Scientist: The target is the glutathione transferase FosA: MATGSDISGVNHITLVVADLDRALGFYRDMLGLRLRAYGPSFAYLEGGALWLCLELGQARPAQDDSHIALSVTEAGFAHLGERLKGVPLWKDNRSEGASLYLRDPDGHKLELHVGTLASRIDHCRANDPTIQIFD

The starting antibody Fv, numbered sequentially along its heavy (H:) and light (L:) chains, is: VH: EVKLEESGGGLVQPGGSMKLSCVASRFTSSYPVINWVRQSPEKGLEWVAQIWKVDYNYATHYAESVKGRFTISRDDSKSSVYLQMNNLRAEDTGIYYCTGYSTQNWGQGTLVTVSA VL: DIVMTQAAPSVPVTPGESVSISCRSSKSLVDFRGYDMLYWFLQRPGQSPQLLIYRASDRLSGVPDRFSGSGSGTAFTLRISRVEAEDVGVYYCMQAFEIPLTFGAGTKLELK

Co-folded model of the target and the binder:
Amino acid sequence: MATGSDISGVNHITLVVADLDRALGFYRDMLGLRLRAYGPSFAYLEGGALWLCLELGQARPAQDDSHIALSVTEAGFAHLGERLKGVPLWKDNRSEGASLYLRDPDGHKLELHVGTLASRIDHCRANDPTIQIFD
Amino acid sequence: EVKLEESGGGLVQPGGSMKLSCVASRFTSSYPVINWVRQSPEKGLEWVAQIWKVDYNYATHYAESVKGRFTISRDDSKSSVYLQMNNLRAEDTGIYYCTGYSTQNWGQGTLVTVSA
Amino acid sequence: DIVMTQAAPSVPVTPGESVSISCRSSKSLVDFRGYDMLYWFLQRPGQSPQLLIYRASDRLSGVPDRFSGSGSGTAFTLRISRVEAEDVGVYYCMQAFEIPLTFGAGTKLELK
Repeated sequence: MATGSDISGVNHITLVVADLDRALGFYRDMLGLRLRAYGPSFAYLEGGALWLCLELGQARPAQDDSHIALSVTEAGFAHLGERLKGVPLWKDNRSEGASLYLRDPDGHKLELHVGTLASRIDHCRANDPTIQIFD
Repeated sequence: EVKLEESGGGLVQPGGSMKLSCVASRFTSSYPVINWVRQSPEKGLEWVAQIWKVDYNYATHYAESVKGRFTISRDDSKSSVYLQMNNLRAEDTGIYYCTGYSTQNWGQGTLVTVSA
Repeated sequence: DIVMTQAAPSVPVTPGESVSISCRSSKSLVDFRGYDMLYWFLQRPGQSPQLLIYRASDRLSGVPDRFSGSGSGTAFTLRISRVEAEDVGVYYCMQAFEIPLTFGAGTKLELK
């Protein structure tokens, strides 16, 4: 019998960035994450329950659709949408919930998303009978 | 691209004062920490002062050789950091650079000459 | 203050040869994460310092792989294989372990 309870969530995410202060310009100044620790080669940022680490190094952004989705409120989405005009996008949103798919200065793929797994499951139930849902 | 530019250097007599500026380029108000580092033929590269952004109560730190004479400050609305240098001495002569905490990006430097 | 010592003020080299530059610190540079906080810079004539190596052995993006750093604790080496004319300049080590940040006196790389 599988217990699944041993993993309780994402503890943190680390992104390797080629220029630390440039990355802080994006994550702290544009996205509004709070700087909690800062050294010559790393930074720790906080957004709600998110712990994001920036580590200086040779960045290797994904060549496929691998990405990190960050939760935002509807009001936050509108505000950030204005602030982030001109930031490169890597995908147009065609899924349930508001989303903005953007690249950071090192090319890392991000999503800002309004919604939850629960709201996505509700949408799937209502709109696509071929999707198998498990409670 | 993040760029830093120093200005304000020149010739000054001992005991005089001078104010240096460090301007971060557009898109770059993100320097939470800026250092001043100076260079002279006699002493090489020498860290001078450091300032943190307003979110961190503008914490400042100084090399012992400049404490009480130099004041570092910043105006984040102008993406600028300043170094006010008072009671200048001959040993303060050198090229003054600004750089971030990571030391990845340096300005081109501004020359300060303290000579009678 | 941590004293950084570069014993050799200059090193002559023939293009294509390899060279090593040494740096010692008066105190261990190992930080709370286990990294050696030793940095290497190149300053070409008339230019600002350029960061090459951070944390003793990590190359900054865009730095050629002929530059390599090694060492730990208090003794560090920068190695340059297959030296090119553009590598001429003064090499400085710096500790980023604590303020005040402190630098070595520099080692000038000169072509024979």

Colleague: Every structure and outcome here is a computed prediction, not a laboratory measurement.

Scientist: Is binding lost with L:Arg33Trp + L:Leu60Arg + L:Ser61Val?

Colleague: Yes, predicted binding declines sharply. In the parent, L:Arg33 forms a salt bridge with target Glu55 and leans on Phe42, L:Leu60 rests against target Leu56, and L:Ser61 hydrogen-bonds to the target's Gly57 backbone. The mutant cannot be placed reliably. Losing a charge pair, a greasy contact or a hydroxyl could each hurt, so the blame can't be assigned.

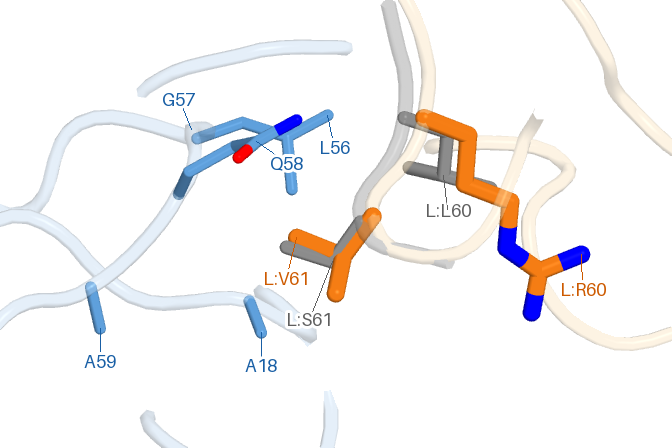
L:Ser61Val and L:Leu60Arg near target Leu56, Gly57 and Gln58, with old side chains gray, new ones orange and target residues blue. Each close-up shows one of several predicted models, with close polar atoms joined by dashes; the text goes by what most predictions agree on, which may be fewer bonds.

Scientist: Is H:Pro32Val + H:Trp52Phe + H:Tyr101Gly an improvement or a regression?

Colleague: A large predicted regression, with no dependable binding position. All three original residues touch target Tyr38. H:Pro32 also meets the target's Leu24 and Leu35, while H:Tyr101 covers its Gly39 and Pro40. Together the mutations probably strip too much from this largely nonpolar patch.

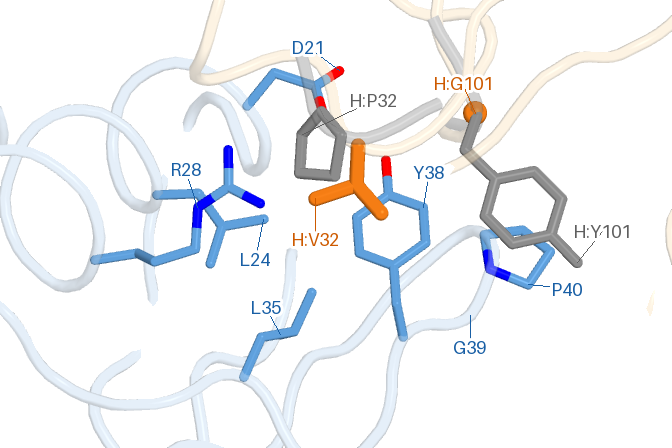
H:Pro32Val and H:Tyr101Gly beside target Leu35, Tyr38, Gly39 and Pro40.

Scientist: Does H:Asp55Thr make this a weaker binder?

Colleague: Yes, weaker in the prediction. H:Asp55 pairs with target Arg28, whereas the neutral threonine finds no lasting partner. H:Trp52 also leaves target Tyr38, although H:Phe27 gains a contact with target Gly25. The missing salt bridge is the likeliest cause.

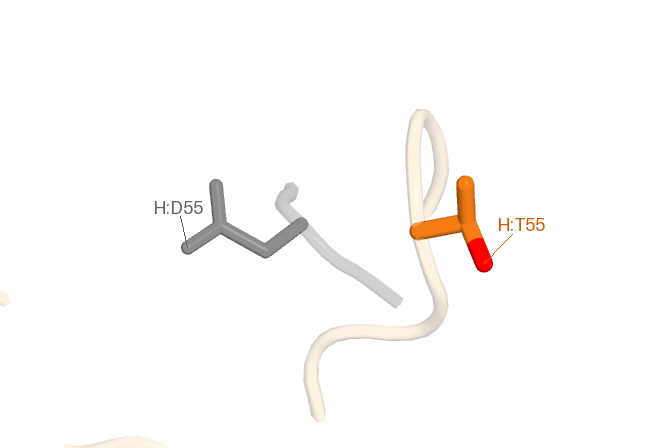
H:Asp55Thr, with the old binder laid onto the new pose and no target residue close enough to draw.

Scientist: Does L:Arg55Gly render the binder less effective?

Colleague: Yes, it is expected to be far less effective. L:Arg55, in CDR-L2, forms a salt bridge with target Glu55, and with glycine there the complex has no trustworthy arrangement. This lone mutation suggests the charge pair matters greatly, though glycine may also loosen the loop.

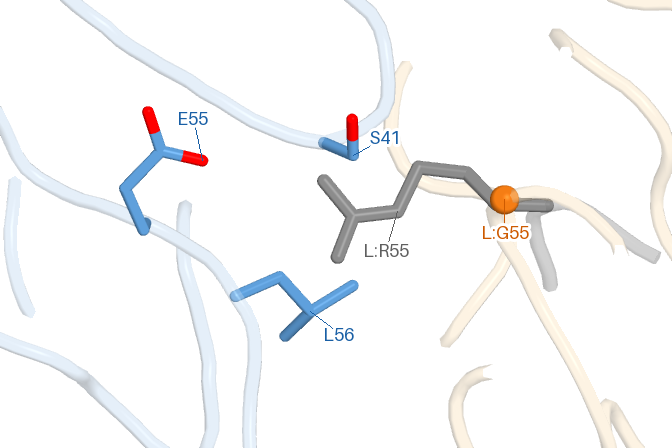
L:Arg55Gly near target Ser41, Glu55 and Leu56.

Scientist: Does H:Trp52Asn + H:Asp55Trp + H:Ser102Tyr leave binding intact?

Colleague: No, modelled binding is badly impaired, and the mutant's placement is uncertain. It gives up the ring that meets target Tyr38 and the acid that pairs with target Arg28. It also puts a large ring at H:102, where serine only grazes the target's Leu20, Asp21 and Pro40. Crowding is plausible, but these effects can't be separated.

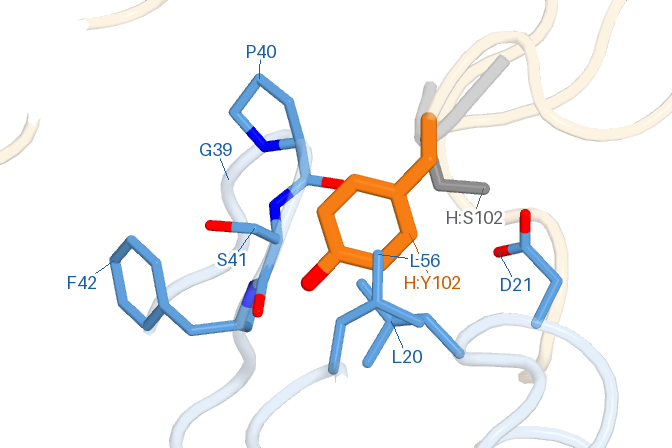
H:Ser102Tyr, with the mutant laid onto the parent's pose, near target Leu20, Asp21 and Pro40.

Scientist: Is binding lost with H:Val33Ile + H:Val54Ile + H:Tyr56Asp?

Colleague: No, predicted binding improves, and this becomes the parent. H:Ile33 keeps the valine's contact with target Tyr38 while offering a little more hydrocarbon. H:54 makes no consistent contact either way. H:56 lets go of target Leu35, and H:Trp52 of Tyr38. Meanwhile, target Asp21 gains hydrogen bonds from H:Ser102 and H:Asn105 and a contact with H:Val2. That tighter fit around Asp21 may explain the gain, but no single mutation can take the credit.

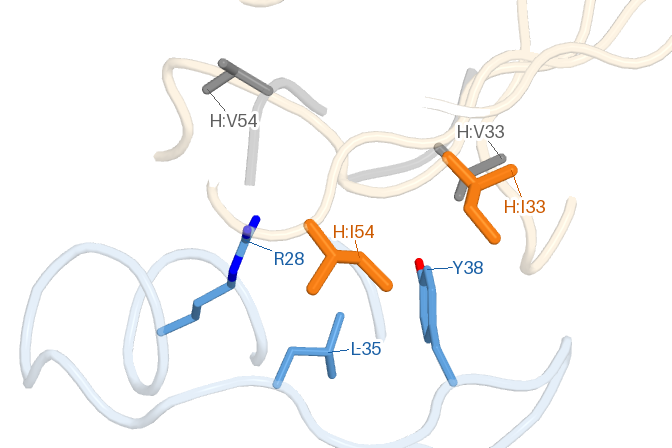
H:Val33Ile and H:Val54Ile, shown with target Arg28, Leu35 and Tyr38.

Scientist: How does H:Ile33Val + H:Tyr101Phe + L:Arg33Ser compare with that parent?

Colleague: It is a large predicted regression. H:Val33 still touches target Tyr38, and H:Phe101 still covers the target's Tyr38, Gly39 and Pro40. L:Ser33, however, loses the arginine's salt bridge to target Glu55, its hydrogen bond to Ser41 and its contact with Phe42. L:Phe32 leaves Phe42 too, H:Ser102 leaves target Leu20, and L:Ser61 trades its bond to target Gly57 for a contact with Ala18. The lost arginine is the main suspect, though it isn't changed alone.

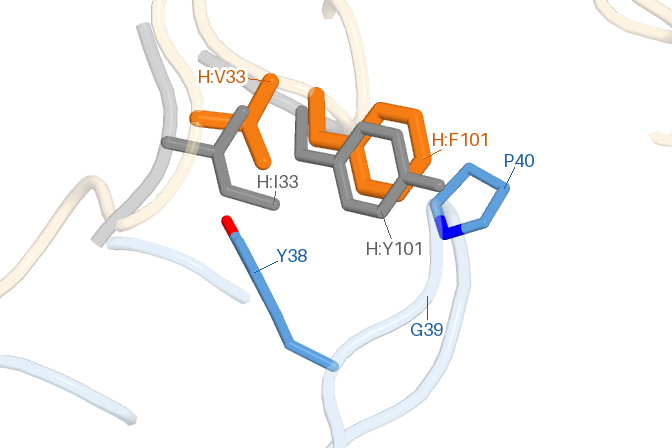
H:Tyr101Phe and H:Ile33Val beside target Tyr38, Gly39 and Pro40.

Scientist: I wonder whether L:Ala96Ile makes it a weaker binder.

Colleague: Stronger, in fact, by the prediction, so it is carried forward. Both side chains touch target Pro40 from CDR-L3, but the larger isoleucine probably fits more snugly against that nonpolar ring. Elsewhere, H:Ser30 gains a backbone hydrogen bond to target Asp29, and L:Ser61 meets target Ala18. The gain comes despite L:Phe32 slipping off target Phe42 and L:Arg33 losing its bond to Ser41.

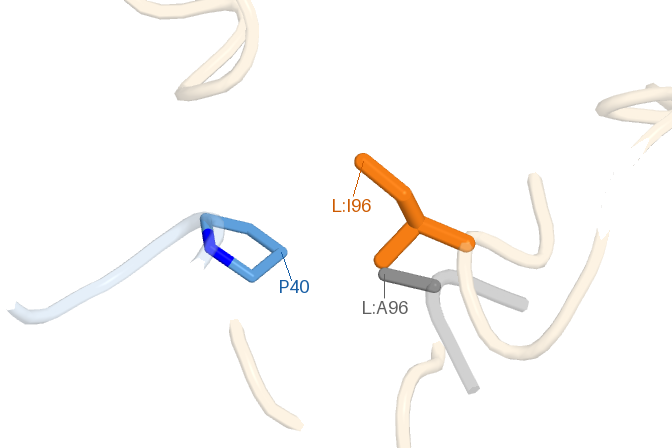
L:Ala96Ile next to target Pro40.

Scientist: Does H:Pro32Leu render the binder less effective?

Colleague: Yes, it is computed to be less effective. Leucine touches target Leu35 and Tyr38, just as proline does. Yet in CDR-H3, H:Ser102 and H:Asn105 lose their hydrogen bonds to target Asp21, and H:Gln104 leaves target Asp19. Proline's compact, rigid ring may hold CDR-H1 in a shape that lets the neighbouring loop seat properly.

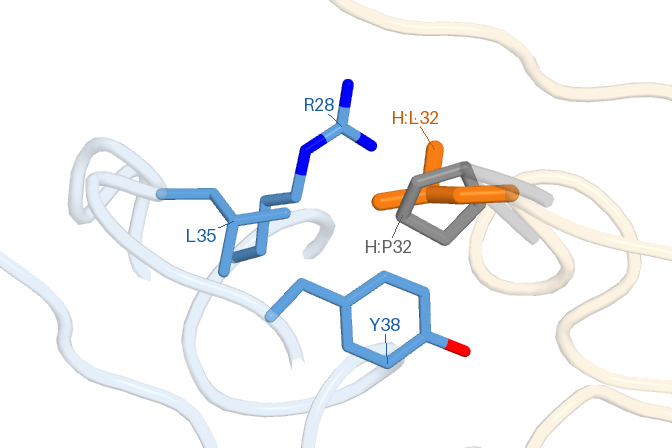
H:Pro32Leu near target Arg28, Leu35 and Tyr38.

Scientist: Does H:Trp52Leu leave binding intact?

Colleague: Yes, predicted binding is essentially untouched, and the parent stays. H:Trp52 has no persistent target contact in this parent, and neither does leucine, so the big ring seems dispensable here. H:Ile54 picks up target Leu35 and H:Asp55 pairs with target Arg34, while H:Ser30 loses its bond to target Asp29.

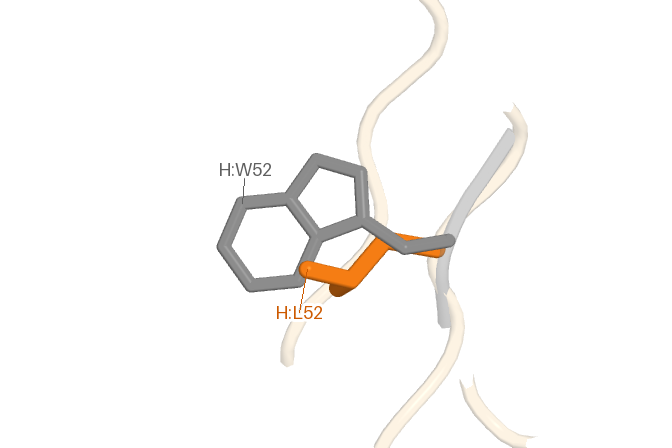
H:Trp52Leu, with no target residue near enough to show.

Scientist: Is binding lost with H:Thr103Val?

Colleague: No, it is expected to stay about the same, and the parent is kept. Although H:103 lies in CDR-H3, neither residue engages the target consistently, and their similar shapes probably make the swap easy. A new salt bridge joins H:Asp55 to target Arg34, while H:Ser30 releases target Asp29 and L:Ser61 releases Ala18.

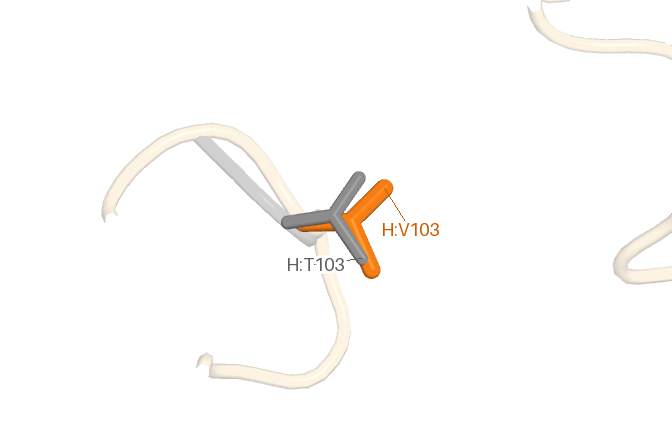
H:Thr103Val, with no target residue within drawing range.

Scientist: Is H:Ser102Lys an improvement or a regression?

Colleague: A severe predicted regression. H:Ser102 nestles against target Leu20 and hydrogen-bonds to Asp21. Lysine might seem a natural partner for that aspartate, but no credible complex emerges. Its long, charged side chain probably cannot fit where the small hydroxyl sits.

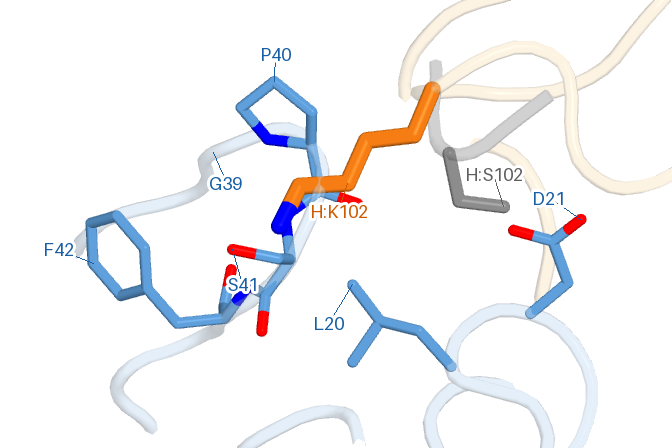
H:Ser102Lys, with the mutant laid onto the parent's pose, near target Leu20, Asp21 and Pro40.

Scientist: Can you tell me whether L:Leu29Ala makes it a weaker binder?

Colleague: It is predicted to be stronger, and it becomes the parent. Neither residue holds a contact with the target, so the effect looks indirect. Further along CDR-L1, L:Phe32 returns to target Phe42, and L:Arg33 regains its hydrogen bond to target Ser41. The smaller side chain may let the loop settle closer.

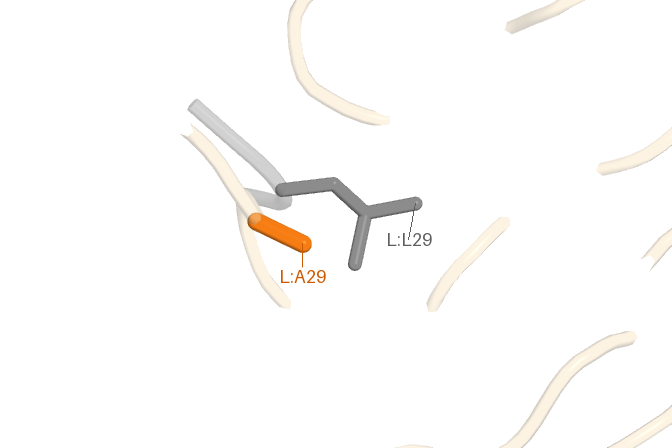
L:Leu29Ala, with no target residue close enough to appear.

Scientist: Does H:Ser102Trp render the binder less effective?

Colleague: Yes, far less effective in the prediction. Tryptophan keeps the contact with target Leu20 and reaches Tyr38, Gly39 and Pro40, and L:Arg55 gains a contact with target Ser41. But the serine's hydrogen bond to target Asp21 disappears, H:Val2 leaves Asp21, and H:Gln104 loses both its bond to the target's Leu20 backbone and its contact with Leu56. As with lysine, and perhaps tyrosine, bulk here seems to disrupt the fit, even when it touches more of the target.

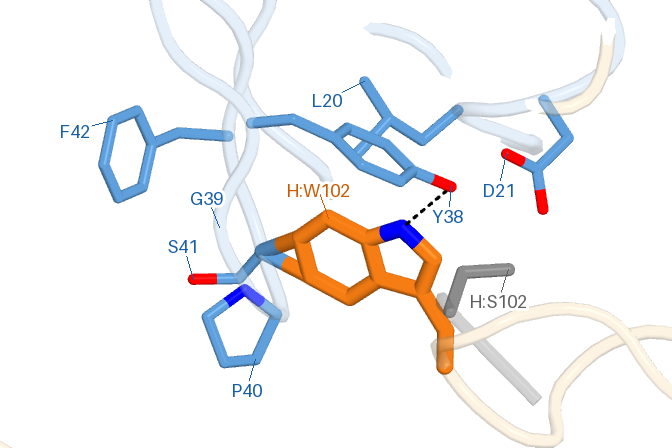
H:Ser102Trp among target Leu20, Asp21, Tyr38, Gly39 and Pro40.

Scientist: Which design comes out best overall?

Colleague: The one carrying H:Val33Ile + H:Val54Ile + H:Tyr56Asp + L:Ala96Ile + L:Leu29Ala. It is predicted to bind far better than the starting design, with a confidently modelled interface.

Its sequence is: VH: EVKLEESGGGLVQPGGSMKLSCVASRFTSSYPIINWVRQSPEKGLEWVAQIWKIDDNYATHYAESVKGRFTISRDDSKSSVYLQMNNLRAEDTGIYYCTGYSTQNWGQGTLVTVSA VL: DIVMTQAAPSVPVTPGESVSISCRSSKSAVDFRGYDMLYWFLQRPGQSPQLLIYRASDRLSGVPDRFSGSGSGTAFTLRISRVEAEDVGVYYCMQIFEIPLTFGAGTKLELK

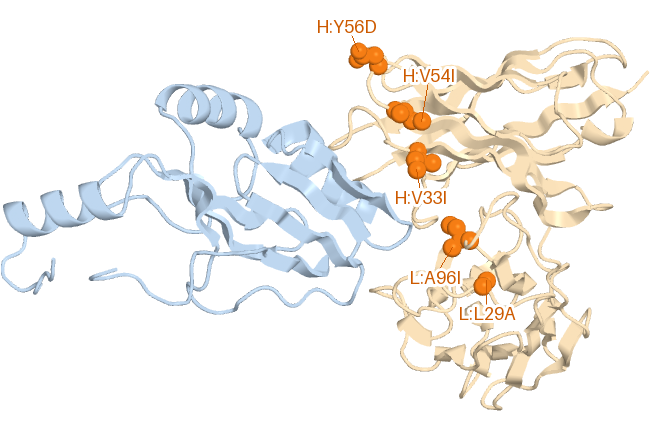
The whole final complex, with the target pale blue, the binder pale orange and side chains that differ from the start as orange spheres.

Scientist: So what does this target want from a binder?

Colleague: The predictions favor nonpolar cover over the target's Leu35 and Tyr38 to Pro40, supplied by proline at H:32, isoleucine at H:33 and L:96, and an aromatic ring at H:101. They favor arginines at L:55 and probably L:33 facing target Glu55. Around the target's Ala18 to Asp21, they favor the neutral hydrogen bonding of H:Ser102, H:Gln104 and H:Asn105. L:Tyr54, L:Leu60 and L:Ser61 hold the edge at target Leu56 and Gly57, while a small residue at L:29 appears to help CDR-L1 meet target Ser41 and Phe42.

H:52 and H:103 tolerate the nonpolar swaps tried singly. The predictions argue against long or bulky side chains at H:102, leucine at H:32 and removing either arginine. They also lean toward keeping H:Asp55, although its salt bridge to target Arg28 does not persist in the final model.